# Substitutions in a minibinder against a GIY-YIG domain-containing protein

The target is a GIY-YIG domain-containing protein.

Target sequence: MGERAASHPNGCRVGLLMYYAYLLLCADGSLYAGYTDELLKRLSNHNAGHGAKYTKGRLPVSLVYWEAFETKSQAMRRECAIKKLKRAEKLALIREKEADN

Starting binder: GLAEFRRLFDLYARDPEFQRRIDLLAREAGKTPEEMLQRVRDEVEDMYAKGWFPLRKLREIMALMVADLLKEARREAARRAAQ

In silico complex, binder last:
Amino acid sequence: MGERAASHPNGCRVGLLMYYAYLLLCADGSLYAGYTDELLKRLSNHNAGHGAKYTKGRLPVSLVYWEAFETKSQAMRRECAIKKLKRAEKLALIREKEADN
Amino acid sequence: GLAEFRRLFDLYARDPEFQRRIDLLAREAGKTPEEMLQRVRDEVEDMYAKGWFPLRKLREIMALMVADLLKEARREAARRAAQ
């Protein structure tokens, strides 16, 4: 019915009980991709230094992009795809989302 | 700034869809809607004050916070049922 409506890109369609692929903007300007089922809890863990080794050395981090999926596998596959993008392509995702406002 | 955050939070919290999600969260957590709204406000305000998201994302962040808290509430309910 509506449970799969908000799959790609999903900044405007945040459902309840979803999985997320996301980008963080790190303090050094780099972009970090991850996946999670609790996006803001994960963001808090990153900023507490309990996230990833990469982000721990580049705090604070800011949540700048995400997509929601109905399954963990979908989010993991998207996170993998995002990690393979060049920086310019990641920035394009972020700009596309901002223009949608 | 924080004054603009508070104004926008109050505005977005009036959205009926957001209110329905708060009601669901409250039921799942065994709390009142007022308690859950205050928790969402406190957590989101703290994140904003720390610079963890830009103000233009506030509406979306509010929805994400409710979703995260709902998952937490359901995990806690499952733990209580297993005791």

All structures and outcomes here come from computation, not from experiment.

## The binder's loop and helical face

The first design makes G51Y/E60R/L64F in the starting binder, our initial template, and scores far below it. In the template, Gly51 in the loop grazes target Ser62, while on helix 4 Glu60 lies against target Trp66 and Leu64 nestles among target Tyr20, Leu39, Leu40 and Trp66. The variant cannot be placed reliably on the target, so there are no new contacts to read. Phenylalanine may crowd the leucine's site, but any of the three substitutions could be responsible.

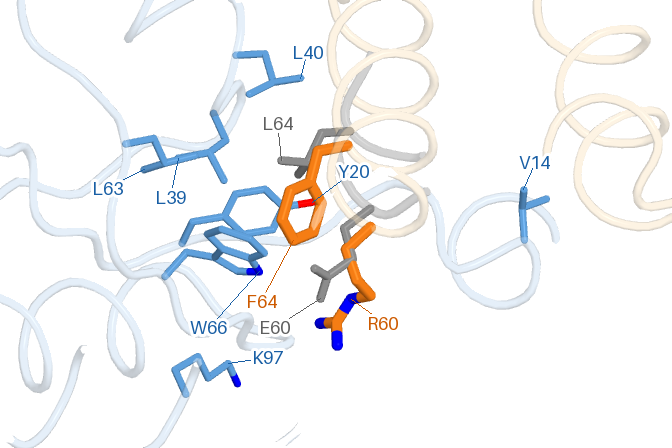
L64F and E60R near target Tyr20, Leu39, Leu40 and Trp66, with old side chains in gray, new ones in orange and target residues in blue. Each close-up shows one of several predicted models, with close polar atoms joined by dashes; the text goes by what most predictions agree on, which may be fewer bonds.

With R21I/M47S/R74A, predicted binding is much weaker. Arg21 on helix 2 loses its contact with target Leu16, Met47 on helix 3 its contacts with target Leu40 and Leu43, and Arg74 on helix 4 its contact with target Leu17. None of the shorter replacements finds a lasting partner, although binder Ile61 picks up target Trp66. Uncovering several leucines at once is a plausible cost.

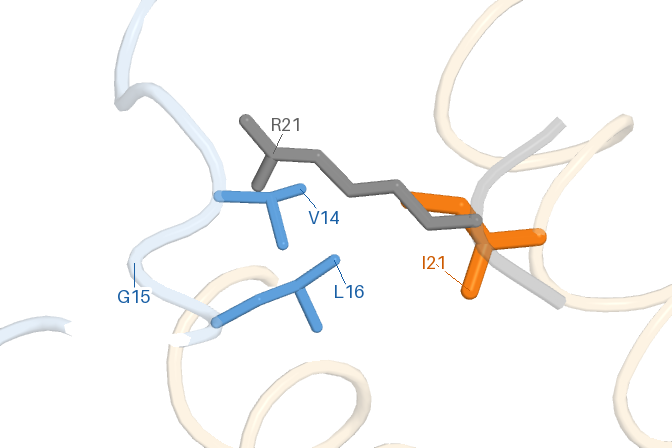
R21I beside target Val14, Gly15 and Leu16.

D68S/K71R/R74Q, all on helix 4, scores far above the template. Asp68 originally sits against target Glu38 and Leu40 and hydrogen-bonds to the backbone of target Leu39, Leu40 and Lys41; Ser68 keeps none of this. Arg71 retains the lysine's hydrogen bond to the backbone of target Asp37 and trades its other contacts for a salt bridge with target Glu38. Gln74 lets go of target Leu17.

So many lost contacts make the gain hard to explain. Removing a negative charge beside target Glu38 may help, as may the new salt bridge, but this design cannot separate them. It becomes the template, with all three substitutions.

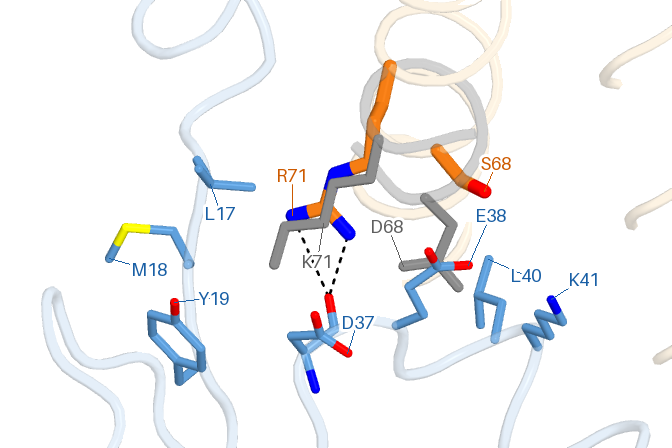
K71R and D68S with target Asp37, Glu38, Leu40 and Lys41.

## Around the target's strand edge

F53A gives a poorer predicted binder. This loop position only brushes target Ser62 and Leu63, whether it holds phenylalanine or alanine, so direct contacts do not account for the drop. The ring may instead support the shape of the binder's own loop.

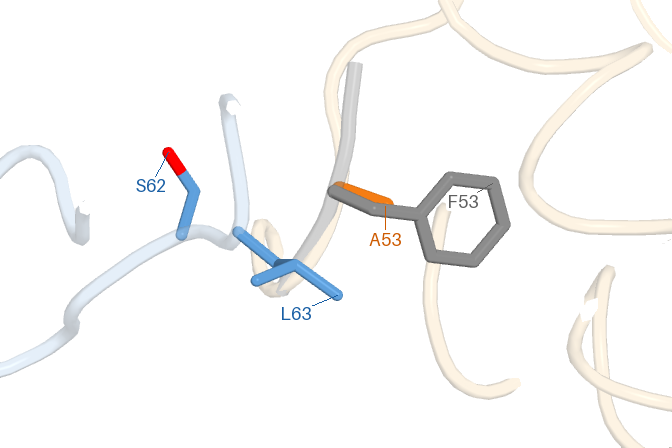
F53A next to target Ser62 and Leu63.

The combination M47L/W52M/P54S is predicted to be harmful. Binder Trp52 spreads over target Leu43, Ser44 and Asn47, while its backbone hydrogen-bonds to that of Leu63 in a target strand. Met52 preserves all but the Ser44 contact. Ser54 gives up the proline's contact with target Val64, and Leu47 settles against target Leu40. Replacing two rigid residues with flexible ones may loosen the loop.

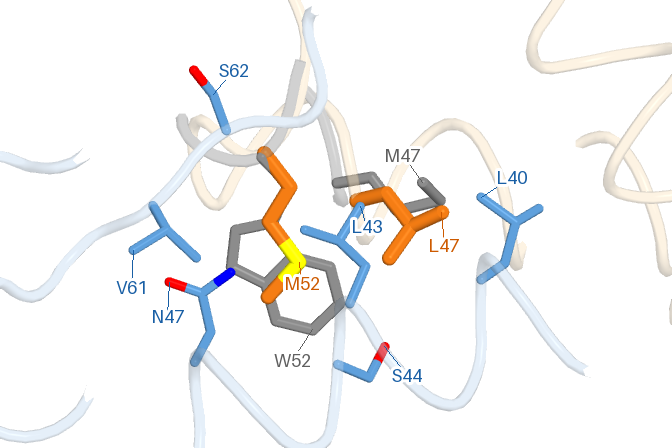
W52M and M47L facing target Leu40, Leu43, Ser44 and Asn47.

P54N/A67T/L70W leaves predicted binding essentially unchanged, and the template stays. Asn54 loses target Val64, Thr67 has no more lasting contact than the alanine it replaces, and Trp70 reaches target Gly15 as well as the Val14 that leucine already touches. Unless the effects cancel, these binder positions are fairly tolerant, which suggests that losing Pro54 is not the main problem in the previous design.

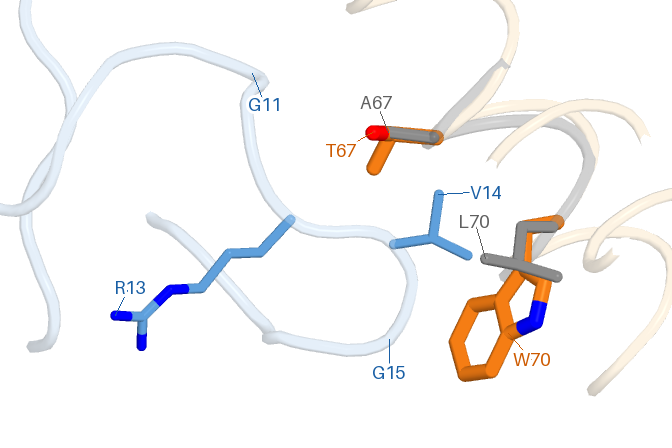
L70W and A67T near target Arg13, Val14 and Gly15.

With W52L/K57Y/E60Q, predicted binding is reduced. Leu52, like methionine, holds target Leu43, Asn47 and the backbone bond but misses target Ser44. Where Lys57 touches only target Trp66, Tyr57 also reaches target Val64, Lys97 and Glu98 and hydrogen-bonds to the Val64 backbone. Gln60 stays on target Trp66 but has no charge. The added contacts do not yield a net gain, and the share of each substitution is unresolved here.

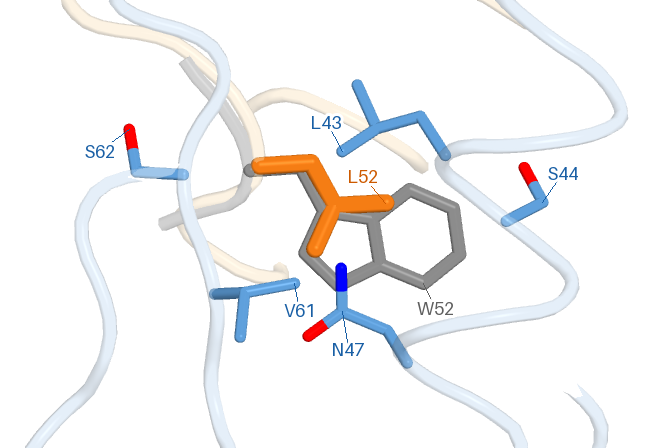
W52L against target Leu43, Ser44 and Asn47.

## The target's acidic loop and the surface around its Trp66

R71K restores the starting lysine and scores about level with the template, which keeps its arginine. The hydrogen bond to target Asp37 and the salt bridge with target Glu38 both go, leaving Lys71 in only glancing contact with those residues and target Leu16. Arginine's particular interactions therefore seem unlikely to explain the earlier gain.

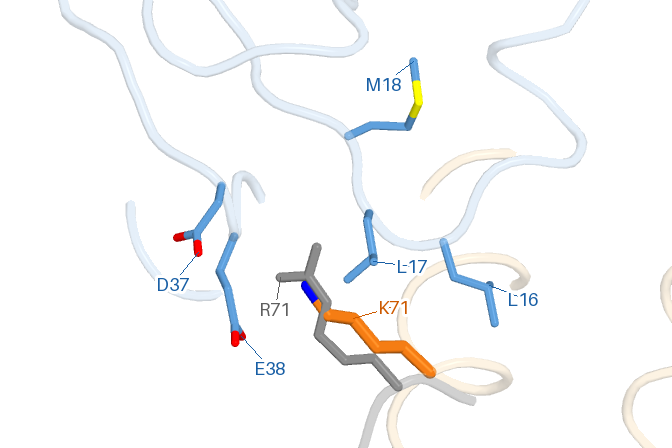
R71K with target Leu16, Asp37 and Glu38.

K57W/L64Y/R71Y is a far poorer predicted binder. It replaces the lysine on target Trp66, the leucine in the hydrophobic patch beside it and the arginine paired with target Glu38, and no dependable bound arrangement emerges. Both designs with an aromatic ring at binder position 64 end this way. That hints at a site too tight for a ring, although neither tests the position alone.

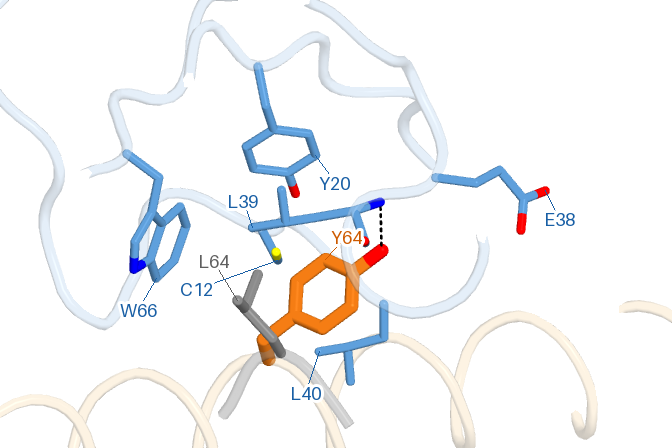
L64Y among target Tyr20, Leu39, Leu40 and Trp66.

W52S/R56Y/R71Y scores far below the template. Ser52 keeps the backbone bond, touches target Leu43 and hydrogen-bonds to target Asn47, but covers less of that helix than tryptophan does. Tyr56 turns the arginine's salt bridge with target Glu98 into a hydrogen bond. Tyr71 moves onto target Gly15 and Leu17, and target Glu38 loses its salt bridges to binder positions 71 and 75. Reduced packing and lost charge pairing could both contribute.

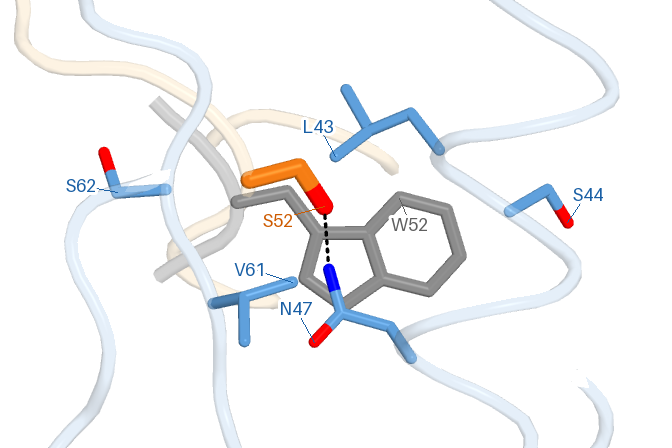
W52S beside target Leu43, Ser44 and Asn47.

With K57Y alone, predicted binding is improved. The lysine rests only on target Trp66, whereas the tyrosine lies among target Val64, Trp66, Lys97, Glu98 and Asn101 and hydrogen-bonds to the Val64 backbone. A ring tipped with a hydroxyl seems well suited to this partly polar site between strand and helix, even though binder Pro54 and Ile61 lose their contacts with target Val64 and Trp66. This design becomes the template. It also points to W52L, E60Q or both as the liability in W52L/K57Y/E60Q.

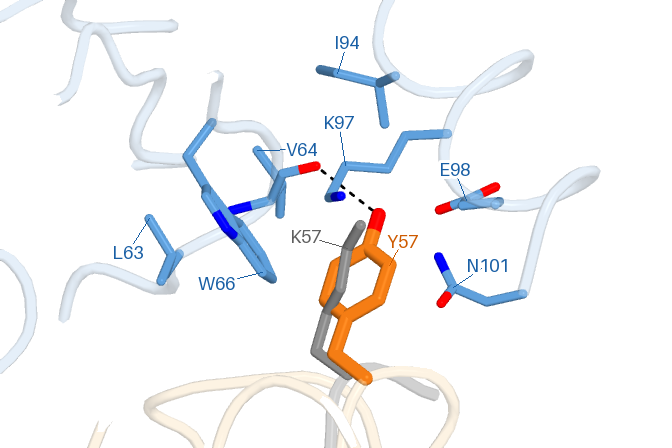
K57Y among target Val64, Trp66, Lys97, Glu98 and Asn101.

## Helix 4 and the target's N-terminal loop

Q74R, a return to the starting residue, is predicted to be harmless but no help, and is not carried forward. Gln74 only skims target Val14 and Gly15, and Arg74 makes no persistent contact. Position 74 appears to matter little in this template.

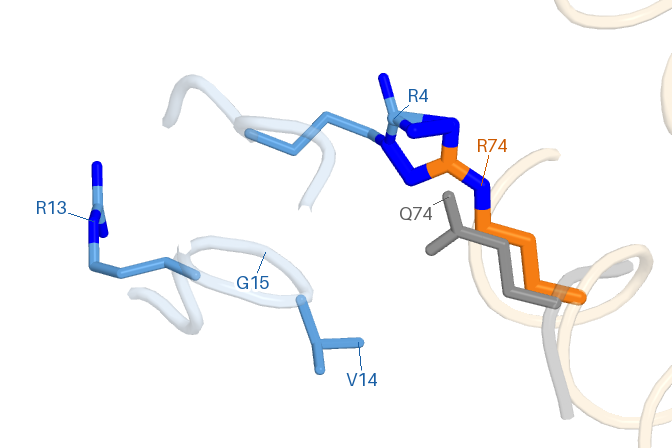
Q74R near target Arg13, Val14 and Gly15.

When R71K is made alongside Tyr57, predicted binding is about the same, and Arg71 stays. In this template the arginine forms salt bridges with both target Asp37 and Glu38. Lysine keeps the Glu38 bridge and finds hydrogen bonds to the backbone of target Gly15 and Leu16, so either positive side chain seems to serve. Since the reversions at 71 and 74 are each neutral, D68S is the likeliest source of the large early gain, though it is never tested alone.

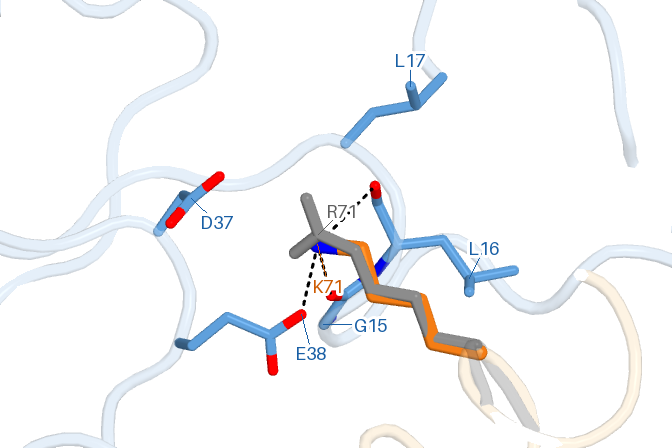
R71K with target Gly15, Leu16, Asp37 and Glu38.

## The target helices flanking the strand

For W52S/Y57D/I61W, predicted binding is much weaker. The binder shifts on the target, Ser52 holds none of the tryptophan's contacts, and Asp57 exchanges the tyrosine's network for a hydrogen bond to target Asn101. Trp61 presses on target Leu40, Leu43 and Leu63, where isoleucine makes only light contact, but binder Arg56 loses its salt bridge with target Glu98. A lost anchor, an acid near target Glu98 and extra bulk at 61 could each disturb the fit.

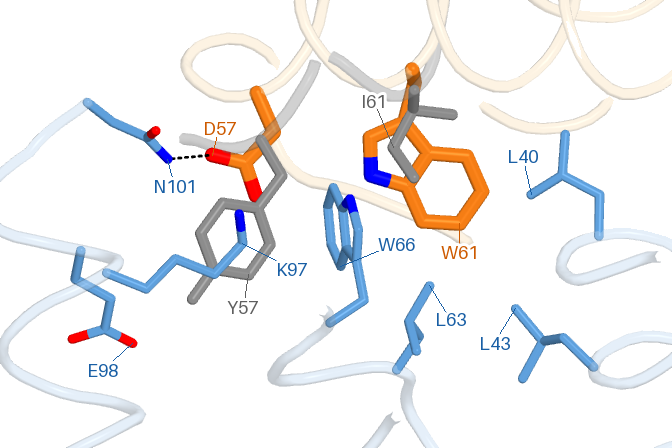
Y57D and I61W with target Leu40, Leu43, Leu63, Glu98 and Asn101.

E60W is predicted to be very harmful. In this template Glu60 lies on target Trp66, forms a salt bridge with target Lys97 and hydrogen-bonds to target Asn101. Tryptophan touches the same residues but makes neither polar interaction. As this is a single substitution, the cost belongs to position 60, probably through the lost carboxylate, though the larger side chain may also fit poorly.

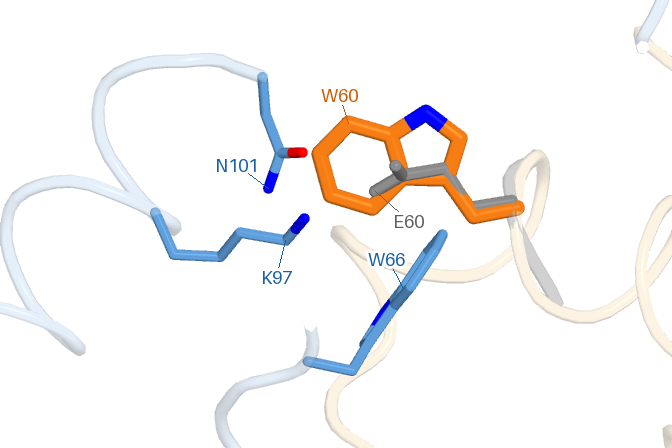
E60W beside target Trp66, Lys97 and Asn101.

W52N scores below the template. Asn52 keeps the backbone bond to target Leu63, touches target Leu43 and Asn47, and adds a hydrogen bond to the latter, yet it no longer reaches target Ser44. Every replacement tried at 52 loses that contact, and this one isolates the position. The broad indole surface seems to be worth more than an added hydrogen bond.

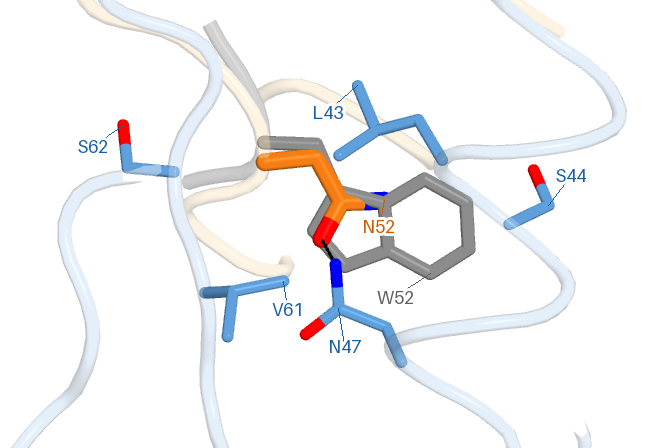
W52N against target Leu43, Ser44 and Asn47.

## The whole interface

The best design carries K57Y/D68S/K71R/R74Q. It is a far better predicted binder than the start, and its interface is modelled with confidence.

Its sequence: GLAEFRRLFDLYARDPEFQRRIDLLAREAGKTPEEMLQRVRDEVEDMYAKGWFPLRYLREIMALMVASLLREAQREAARRAAQ

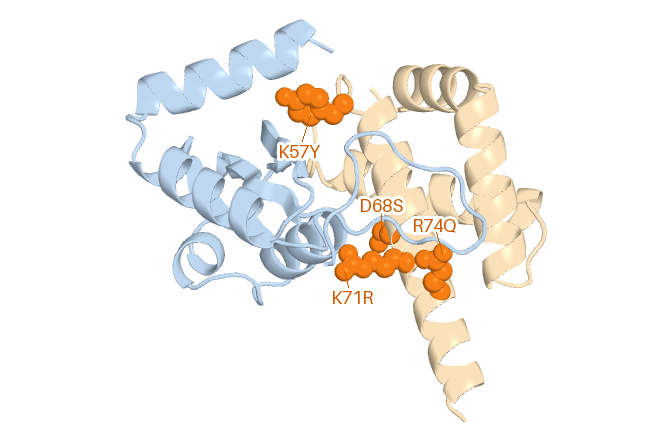
The final complex, with the target in pale blue, the binder in pale orange and the side chains that differ from the start as orange spheres.

The predictions favor two aromatic anchors in the binder's loop: tryptophan at 52, covering target Leu43, Ser44 and Asn47, and tyrosine at 57, beside target Trp66. Both also hydrogen-bond to the backbone of the target's strand. Phe53 is worth keeping despite its slight contact. On helix 4, the best design uses the aliphatic Leu64 for the patch of target Tyr20, Leu39, Leu40 and Trp66, with Met65 alongside on target Leu40.

Around that core, the predictions favor complementary charges, most clearly Glu60 opposite target Lys97. Arg56 pairs with target Glu98 and Arg75 with target Glu38, though neither is tested alone, and position 71 accepts arginine or lysine. At 68, the indirect evidence favors a small neutral residue over aspartate.

They disfavor a smaller residue at 52 or 53 and tryptophan at 60. Combined substitutions also warn, less specifically, against aromatic rings at 64, an acid at 57, and shortening binder residues 21, 47 and 74 together.